# Mutating a nanobody against a Streptobacillus UPF0033 protein

The target is a UPF0033 domain-containing protein from Streptobacillus, possibly just one domain of it: MIEECFGEICPIPFLKFEKIFKEINTGENFTIIVDHSCAKVKIENFCKNKNIRFKIFEPINGIWEITVWK

The starting binder is a nanobody (VHH): QVQLQESGGGLVQAGDSLRLSCAASGRTVSTLHVGWFRQAPGKEREFVAASSARNYYADSVKGRFTISRNNAKNTVYLQMNSLKPEDTAVYYCVARDADSFGPLTRPENFDYWGQGTQVTVSS

A model of the two together, with the target as the first chain:
């Protein structure tokens, strides 16, 4: 599952991330794509603080693909 | 490892469409980042399109070109619409491991390259 948040600023991408993370089952994953650094940092920090497995990839400068495993 | 072979190039007129194909072997394209670069005479290789979690395009081709793949045929495509003389180049299919981290817009970040197919667009 992929959620695209182009042009969306905080807190919108983080709220979408939280909704998706709550809705998926254990053992599932999703990718959220953001283009604002505040959203990238907020999601990254949340995952670090909760010991949630994640990966961040920057395919083009200023766009981040964040994959999260539950 | 991975071998890539392009086909579908040729001579067309401005405004025409052309579809390039890239047959992959050695690994399934679902495990790869895939893309297209092009090189016009006397110029450096230029990013055209690439696919990771989604598709990304150079500004000069956005809205006109579409990258896609068919996992069952292990093939990558580039649909090129509304071709312009400026699109004249050798087009290269490229790939790398999907675990790779560098930007998709740099040719040095791709490990596997096809031999290229010539596209010539006359006015």

Residues are numbered sequentially along each chain, not by an antibody scheme. The site on the target combines strand residues I2, E4, T31, I33, K55, F57 and E65 with loop residues F6, E58, P59, I60, N61 and I63. The nanobody meets it with H33 from CDR1, S52, A53, R54 and Y56 from CDR2, and F101, L104 and T105 from CDR3.

All structures and outcomes here are computed, and none has been checked by experiment. Each trial mutates the best nanobody so far, called the parent sequence, and is compared with it.

## Trial 1: R54→W

In CDR2, R54 forms a salt bridge with the target's E4 and lies against its F6 and I33. Tryptophan trades the charge for a broad aromatic ring.

The variant ranks better and becomes the parent sequence. The salt bridge is gone, but W54 rests on E4, F6 and I33. Covering this largely greasy patch is probably worth more than an exposed charge pair.

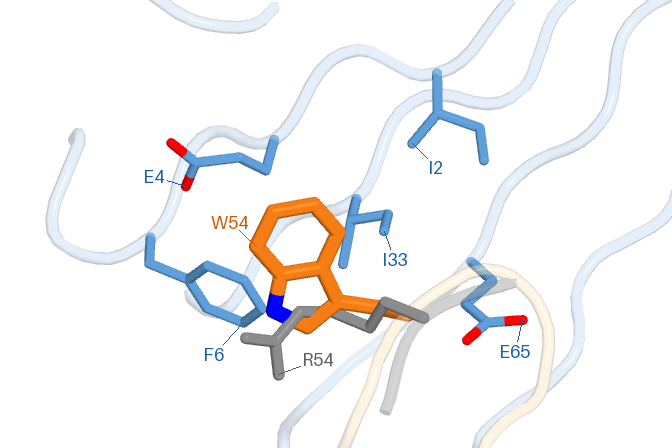
R54→W near the target's E4, F6 and I33, with the old side chain in gray, the new one in orange and target residues in blue. In every panel, a dashed line is a polar contact in that particular model; some don't hold up in repeat predictions, and the text doesn't count them.

## Trial 2: W54→M, P103→M and T105→L

W54 covers the target's E4, F6 and I33. In CDR3, P103 grazes the target's E58 and P59, while T105 leans on its I60.

This combination scores far below the parent sequence and is dropped. M54 and L105 keep their predecessors' partners, and M103 spreads across E58, P59, I60 and N61, so the contacts don't explain the fall. Flexible methionine may be a poor substitute for a flat ring at 54, but that mutation is not isolated.

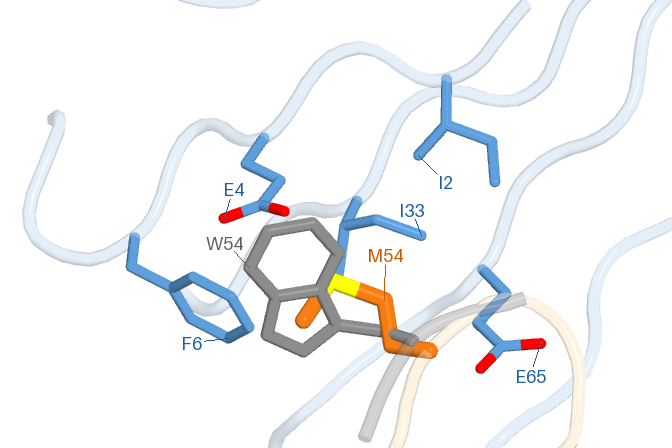
W54→M beside the target's E4, F6 and I33.

## Trial 3: P103→A

Alanine removes the backbone constraint of P103, which only brushes the target's E58 and P59.

The ranking hardly moves, and the parent sequence stays. A103 makes equally faint contact, while the binder's A53 loses its packing against the target's E65. CDR3 apparently does not need proline here.

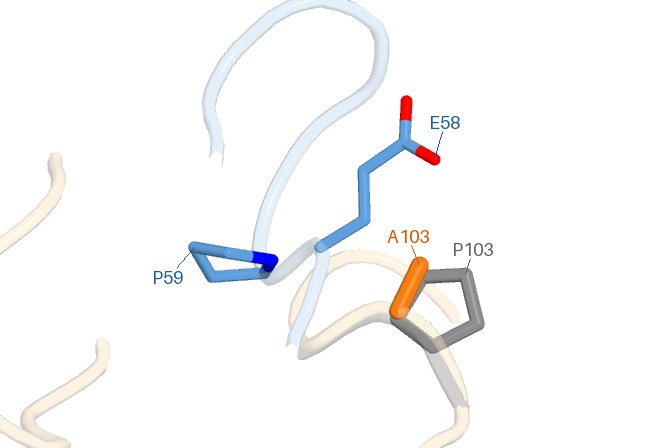
P103→A next to the target's E58 and P59.

## Trial 4: A53→V and Y56→F

Both positions are in CDR2. A53 sits against the target's E65 and hydrogen-bonds to it through the backbone. Y56 also bonds to E65, with its ring on the target's P59, I60 and I63.

The result is expected to be a much weaker binder and is set aside. V53 touches I2 and E65, and F56 keeps the ring contacts, but neither hydrogen-bonds to E65. Leaving that carboxylate short of partners is a plausible cause, though this trial cannot divide the blame.

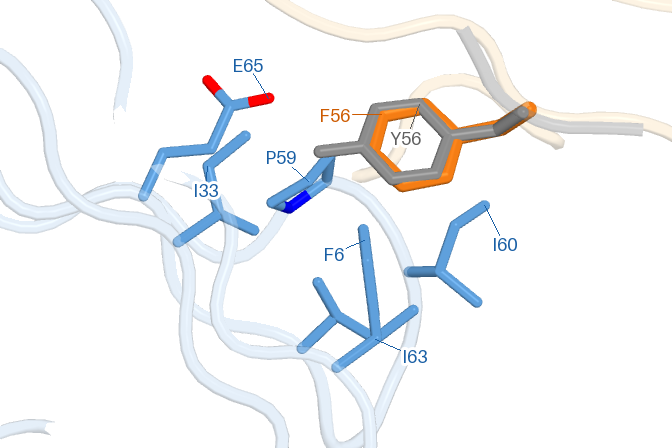
Y56→F among the target's P59, I60, I63 and E65.

## Trial 5: R96→K and F101→G

In CDR3, R96 skims the target's F57. F101, which lay against the target's K55 in the starting design, has no steady partner in the current parent sequence.

The pair scores above the parent sequence, and both mutations are carried forward. K96 and G101 each just brush F57, which does little to explain the gain. Shedding an idle aromatic group may let the loop settle more comfortably, but the lysine could matter too.

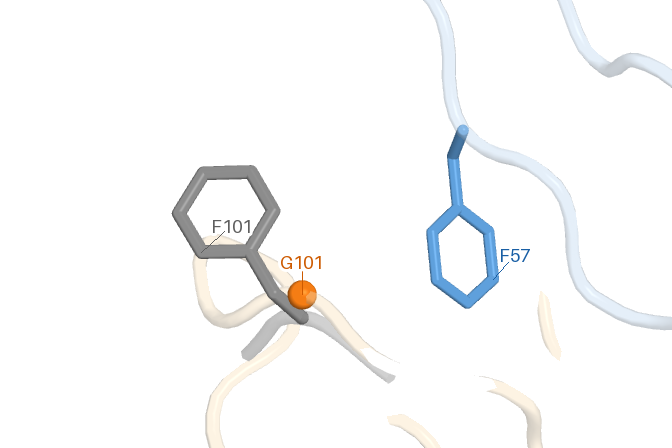
F101→G near the target's F57.

## Trial 6: A53→R, R106→K and P107→E

A53 provides packing and a backbone hydrogen bond to the target's E65. R106 and P107, in CDR3, have no lasting contact with the target.

Together these rank far worse, so none is kept. R53 retains both interactions with E65, reaches the target's I2 and T31, and hydrogen-bonds to T31. K106 and E107 stay off the target. Nothing in these contacts accounts for the loss.

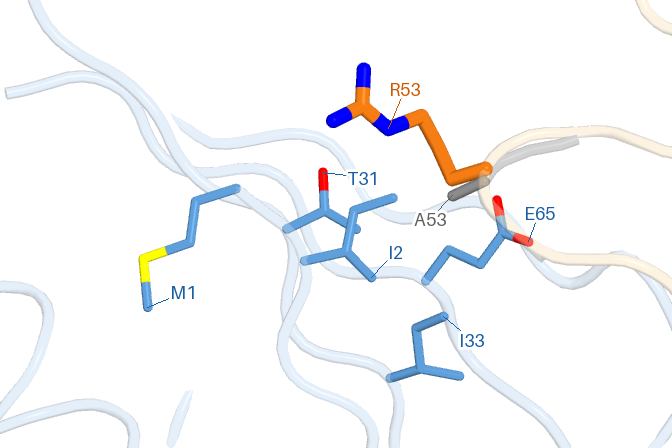
A53→R with the target's I2, T31 and E65.

## Trial 7: P107→E

Now P107, with no steady partner on the target, changes to glutamate by itself.

The variant scores level with the parent sequence and does not replace it. E107 finds no partner either, so this mutation alone is unlikely to explain trial 6.

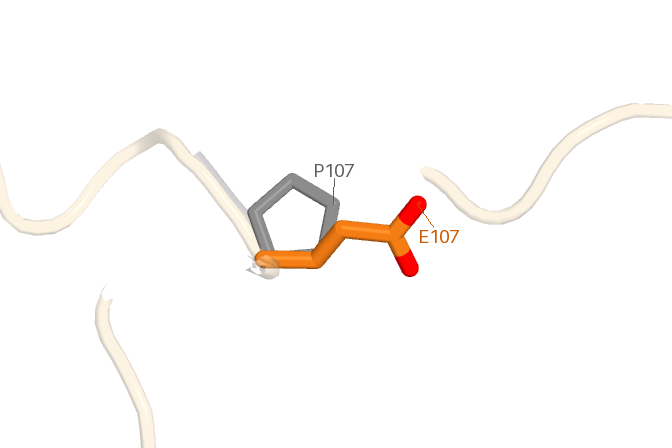
P107→E, with no target residue close enough to draw.

## Trial 8: Y56→F

Y56 lies across the target's P59, I60 and I63 and hydrogen-bonds to its E65. Phenylalanine removes only the hydroxyl.

The predicted result is a much weaker binder, and tyrosine stays. F56 keeps the hydrophobic contacts but loses the bond, and a new backbone hydrogen bond from the binder's W54 to E65 does not make up for it. The hydroxyl probably satisfies a partly buried carboxylate, which is costly to leave unpaired. Its loss could be enough to explain trial 4.

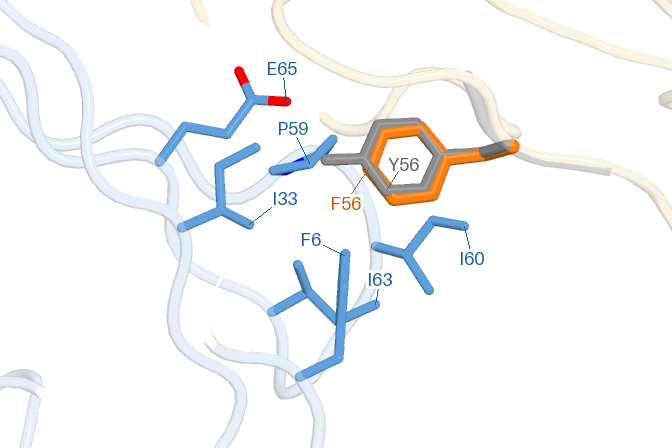
Y56→F facing the target's P59, I60, I63 and E65.

## Trial 9: H33→F, S52→P and G102→R

H33 in CDR1 and S52 in CDR2 both rest against the target's F57, and S52 hydrogen-bonds to its E65. G102 in CDR3 only grazes F57.

This variant falls far below the parent sequence and is discarded. F33 still meets F57 and R102 still grazes it, while P52 touches F57 and E65 without the hydrogen bond. Elsewhere, the binder's W54 gains a backbone bond to E65, but A53 stops packing against E65, T105 leaves I60, and D99 loses a salt bridge it has been making with the target's K55. The missing serine hydroxyl is one suspect, and a distorted CDR3 is another.

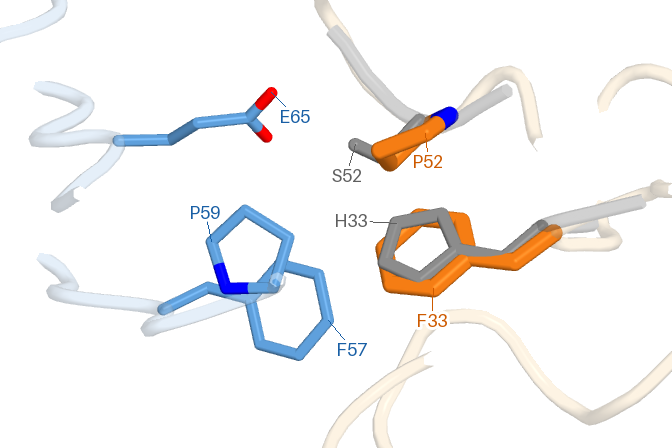
S52→P and H33→F around the target's F57, P59 and E65.

## Trial 10: A53→R, S100→N and P103→K

A53 touches the target's E65 and bonds to it through the backbone. In CDR3, S100 skims the target's F57, and P103 its E58 and P59.

The variant ranks alongside the parent sequence, which stays in place. R53 contacts I2, T31 and E65 without the backbone bond, and N100 remains peripheral. K103 lies along E58, P59 and N61 and hydrogen-bonds to N61, for no net benefit. Arginine at 53 can evidently be tolerated, so trial 6 may reflect R106→K or that particular combination.

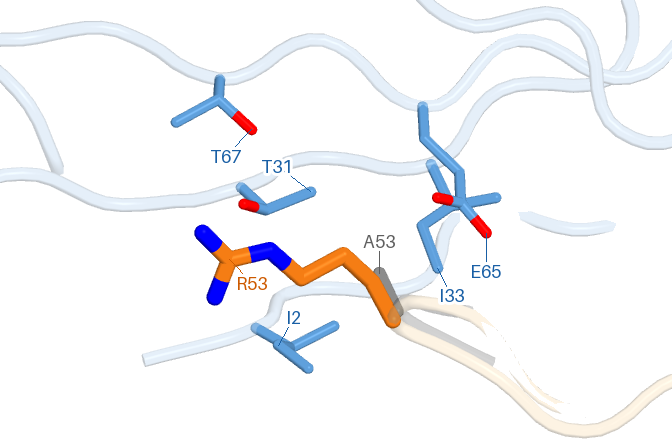
A53→R near the target's I2, T31 and E65.

## Trial 11: L104→F

L104 in CDR3 nestles against the target's F57 and P59, and its backbone hydrogen-bonds to that of P59.

Predicted binding is essentially unchanged, and leucine stays. F104 preserves these interactions, although the binder's A53 and T105 lose their packing on the target's E65 and I60, respectively. Either hydrophobic side chain seems to suit the spot.

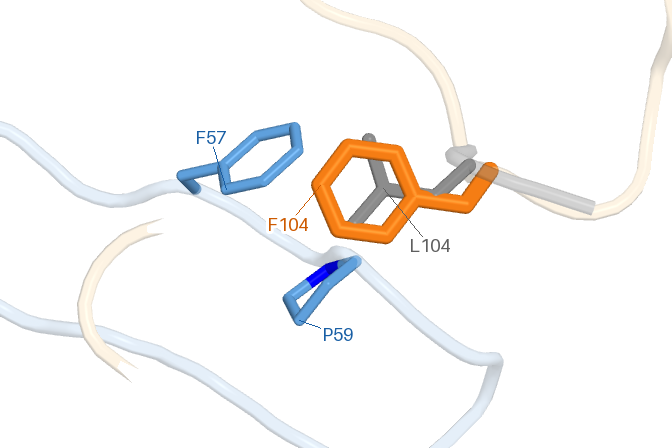
L104→F against the target's F57 and P59.

## Trial 12: V29→I, P103→F and L104→F

V29 in CDR1 makes no steady target contact. P103 brushes the target's E58 and P59, while L104 sits on its F57 and P59 with a backbone bond to P59.

This trio is expected to be a stronger binder and becomes the parent sequence. I29 stays off the target, F103 covers E58, I60 and N61, and F104 keeps leucine's interactions. The binder's A53 lets go of the target's E65, and T105 leaves I60. Fuller coverage of the target loop may help, but since L104→F was neutral alone, the gain could come from F103, I29 or the combination.

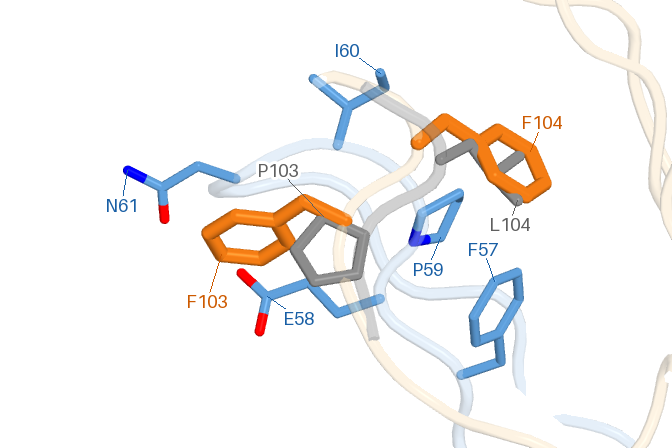
L104→F and P103→F along the target's F57, E58, P59, I60 and N61.

## Trial 13: W54→I and Y56→R

Both CDR2 aromatics change. W54 covers the target's E4, F6 and I33, while Y56 contacts its P59, I60, I63 and E65 and hydrogen-bonds to E65.

The variant ranks far worse and is abandoned. The prediction cannot place it reliably on the target, so there are no new contacts to read. Isoleucine offers less surface than tryptophan, and arginine, though able to pair with glutamate, is probably a poor fit for the hydrophobic surroundings of 56.

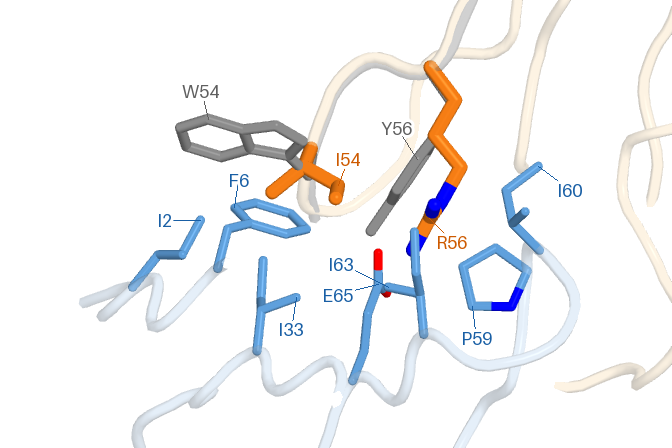
W54→I and Y56→R laid onto the parent sequence's pose, near the target's F6, I33, P59, I60, I63 and E65.

## Trial 14: W54→P and K96→V

Proline replaces W54 on the target's E4, F6 and I33, and valine replaces K96, which just reaches the target's F57.

Much weaker binding is predicted, with no dependable bound arrangement, and the parent sequence stands. Proline removes the large ring and restricts the CDR2 backbone, either of which could hurt. K96→V may also contribute.

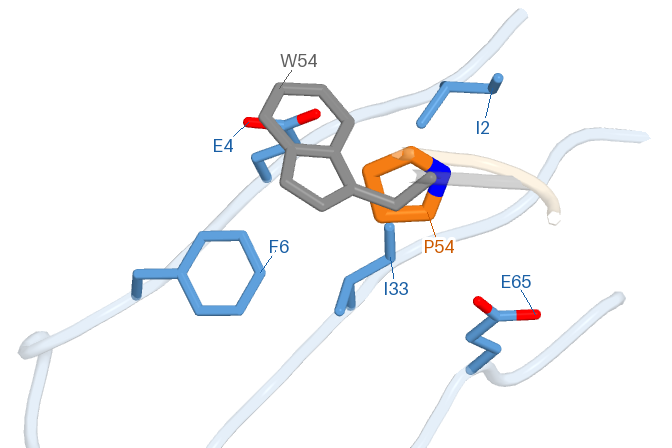
W54→P by the target's E4, F6 and I33.

## Trial 15: F103→K and F104→L

F103 lies over the target's E58, I60 and N61. F104 rests on its F57 and P59 and makes the backbone bond to P59.

The two designs score about equally, so the phenylalanines remain. K103 contacts E58 and P59 and hydrogen-bonds to N61, L104 keeps the interactions of F104, and the binder's A53 regains its packing and backbone bond with the target's E65. These polar contacts may offset the lost aromatic surface. The tie also cautions against crediting F103 alone for trial 12.

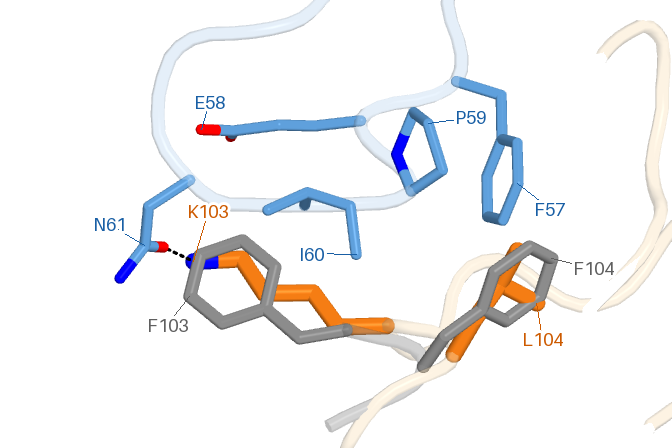
F103→K and F104→L beside the target's F57, E58, P59, I60 and N61.

## Trial 16: Y56→Q, D99→S and F103→G

Y56 bonds to the target's E65 while touching its P59, I60 and I63. In CDR3, D99 forms the salt bridge with the target's K55, and F103 covers its E58, I60 and N61.

This variant scores far below the parent sequence and is not kept. Its position on the target is too uncertain to interpret. Glutamine can hydrogen-bond but lacks tyrosine's ring, serine has no charge and glycine has no side chain, so several supports probably weaken at once.

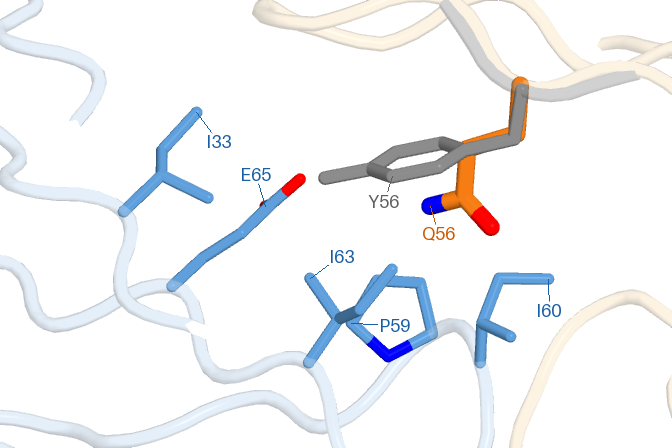
Y56→Q laid onto the parent sequence's pose, near the target's P59, I60, I63 and E65.

## The final design

The best design comes from trial 12 and carries V29→I, R54→W, R96→K, F101→G, P103→F and L104→F. It ranks far better than the starting nanobody, and its interface is predicted with confidence.

Its sequence is: QVQLQESGGGLVQAGDSLRLSCAASGRTISTLHVGWFRQAPGKEREFVAASSAWNYYADSVKGRFTISRNNAKNTVYLQMNSLKPEDTAVYYCVAKDADSGGFFTRPENFDYWGQGTQVTVSS

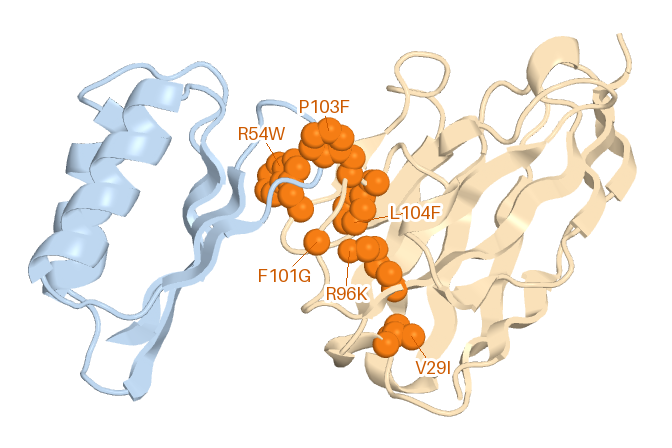
The final complex, with the target in pale blue, the binder in pale orange and side chains that differ from the start as orange spheres.

## What this target wants from a binder

The predictions favor a pair of aromatics in CDR2. Tyrosine at 56 lays its ring over the target's P59, I60 and I63 and offers its hydroxyl to E65, which the binder's S52 also bonds. Tryptophan at 54 outranks arginine on the target's E4, F6 and I33.

In CDR3, the models favor a hydrophobic residue at 104, leucine or phenylalanine, against the target's F57 and P59, with its backbone bonded to P59. Position 103 is more permissive, with phenylalanine or lysine both able to lie along the target's E58 and N61. The binder's H33 on F57 and D99 paired with K55 complete the modelled interface, though neither is tested alone.

The clearest thing to avoid is losing the hydroxyl at 56. Every variant that replaces W54 or S52 also ranks far worse, although always alongside other mutations. Extra contacts from long side chains at 53 or 103 are no guarantee of a better prediction.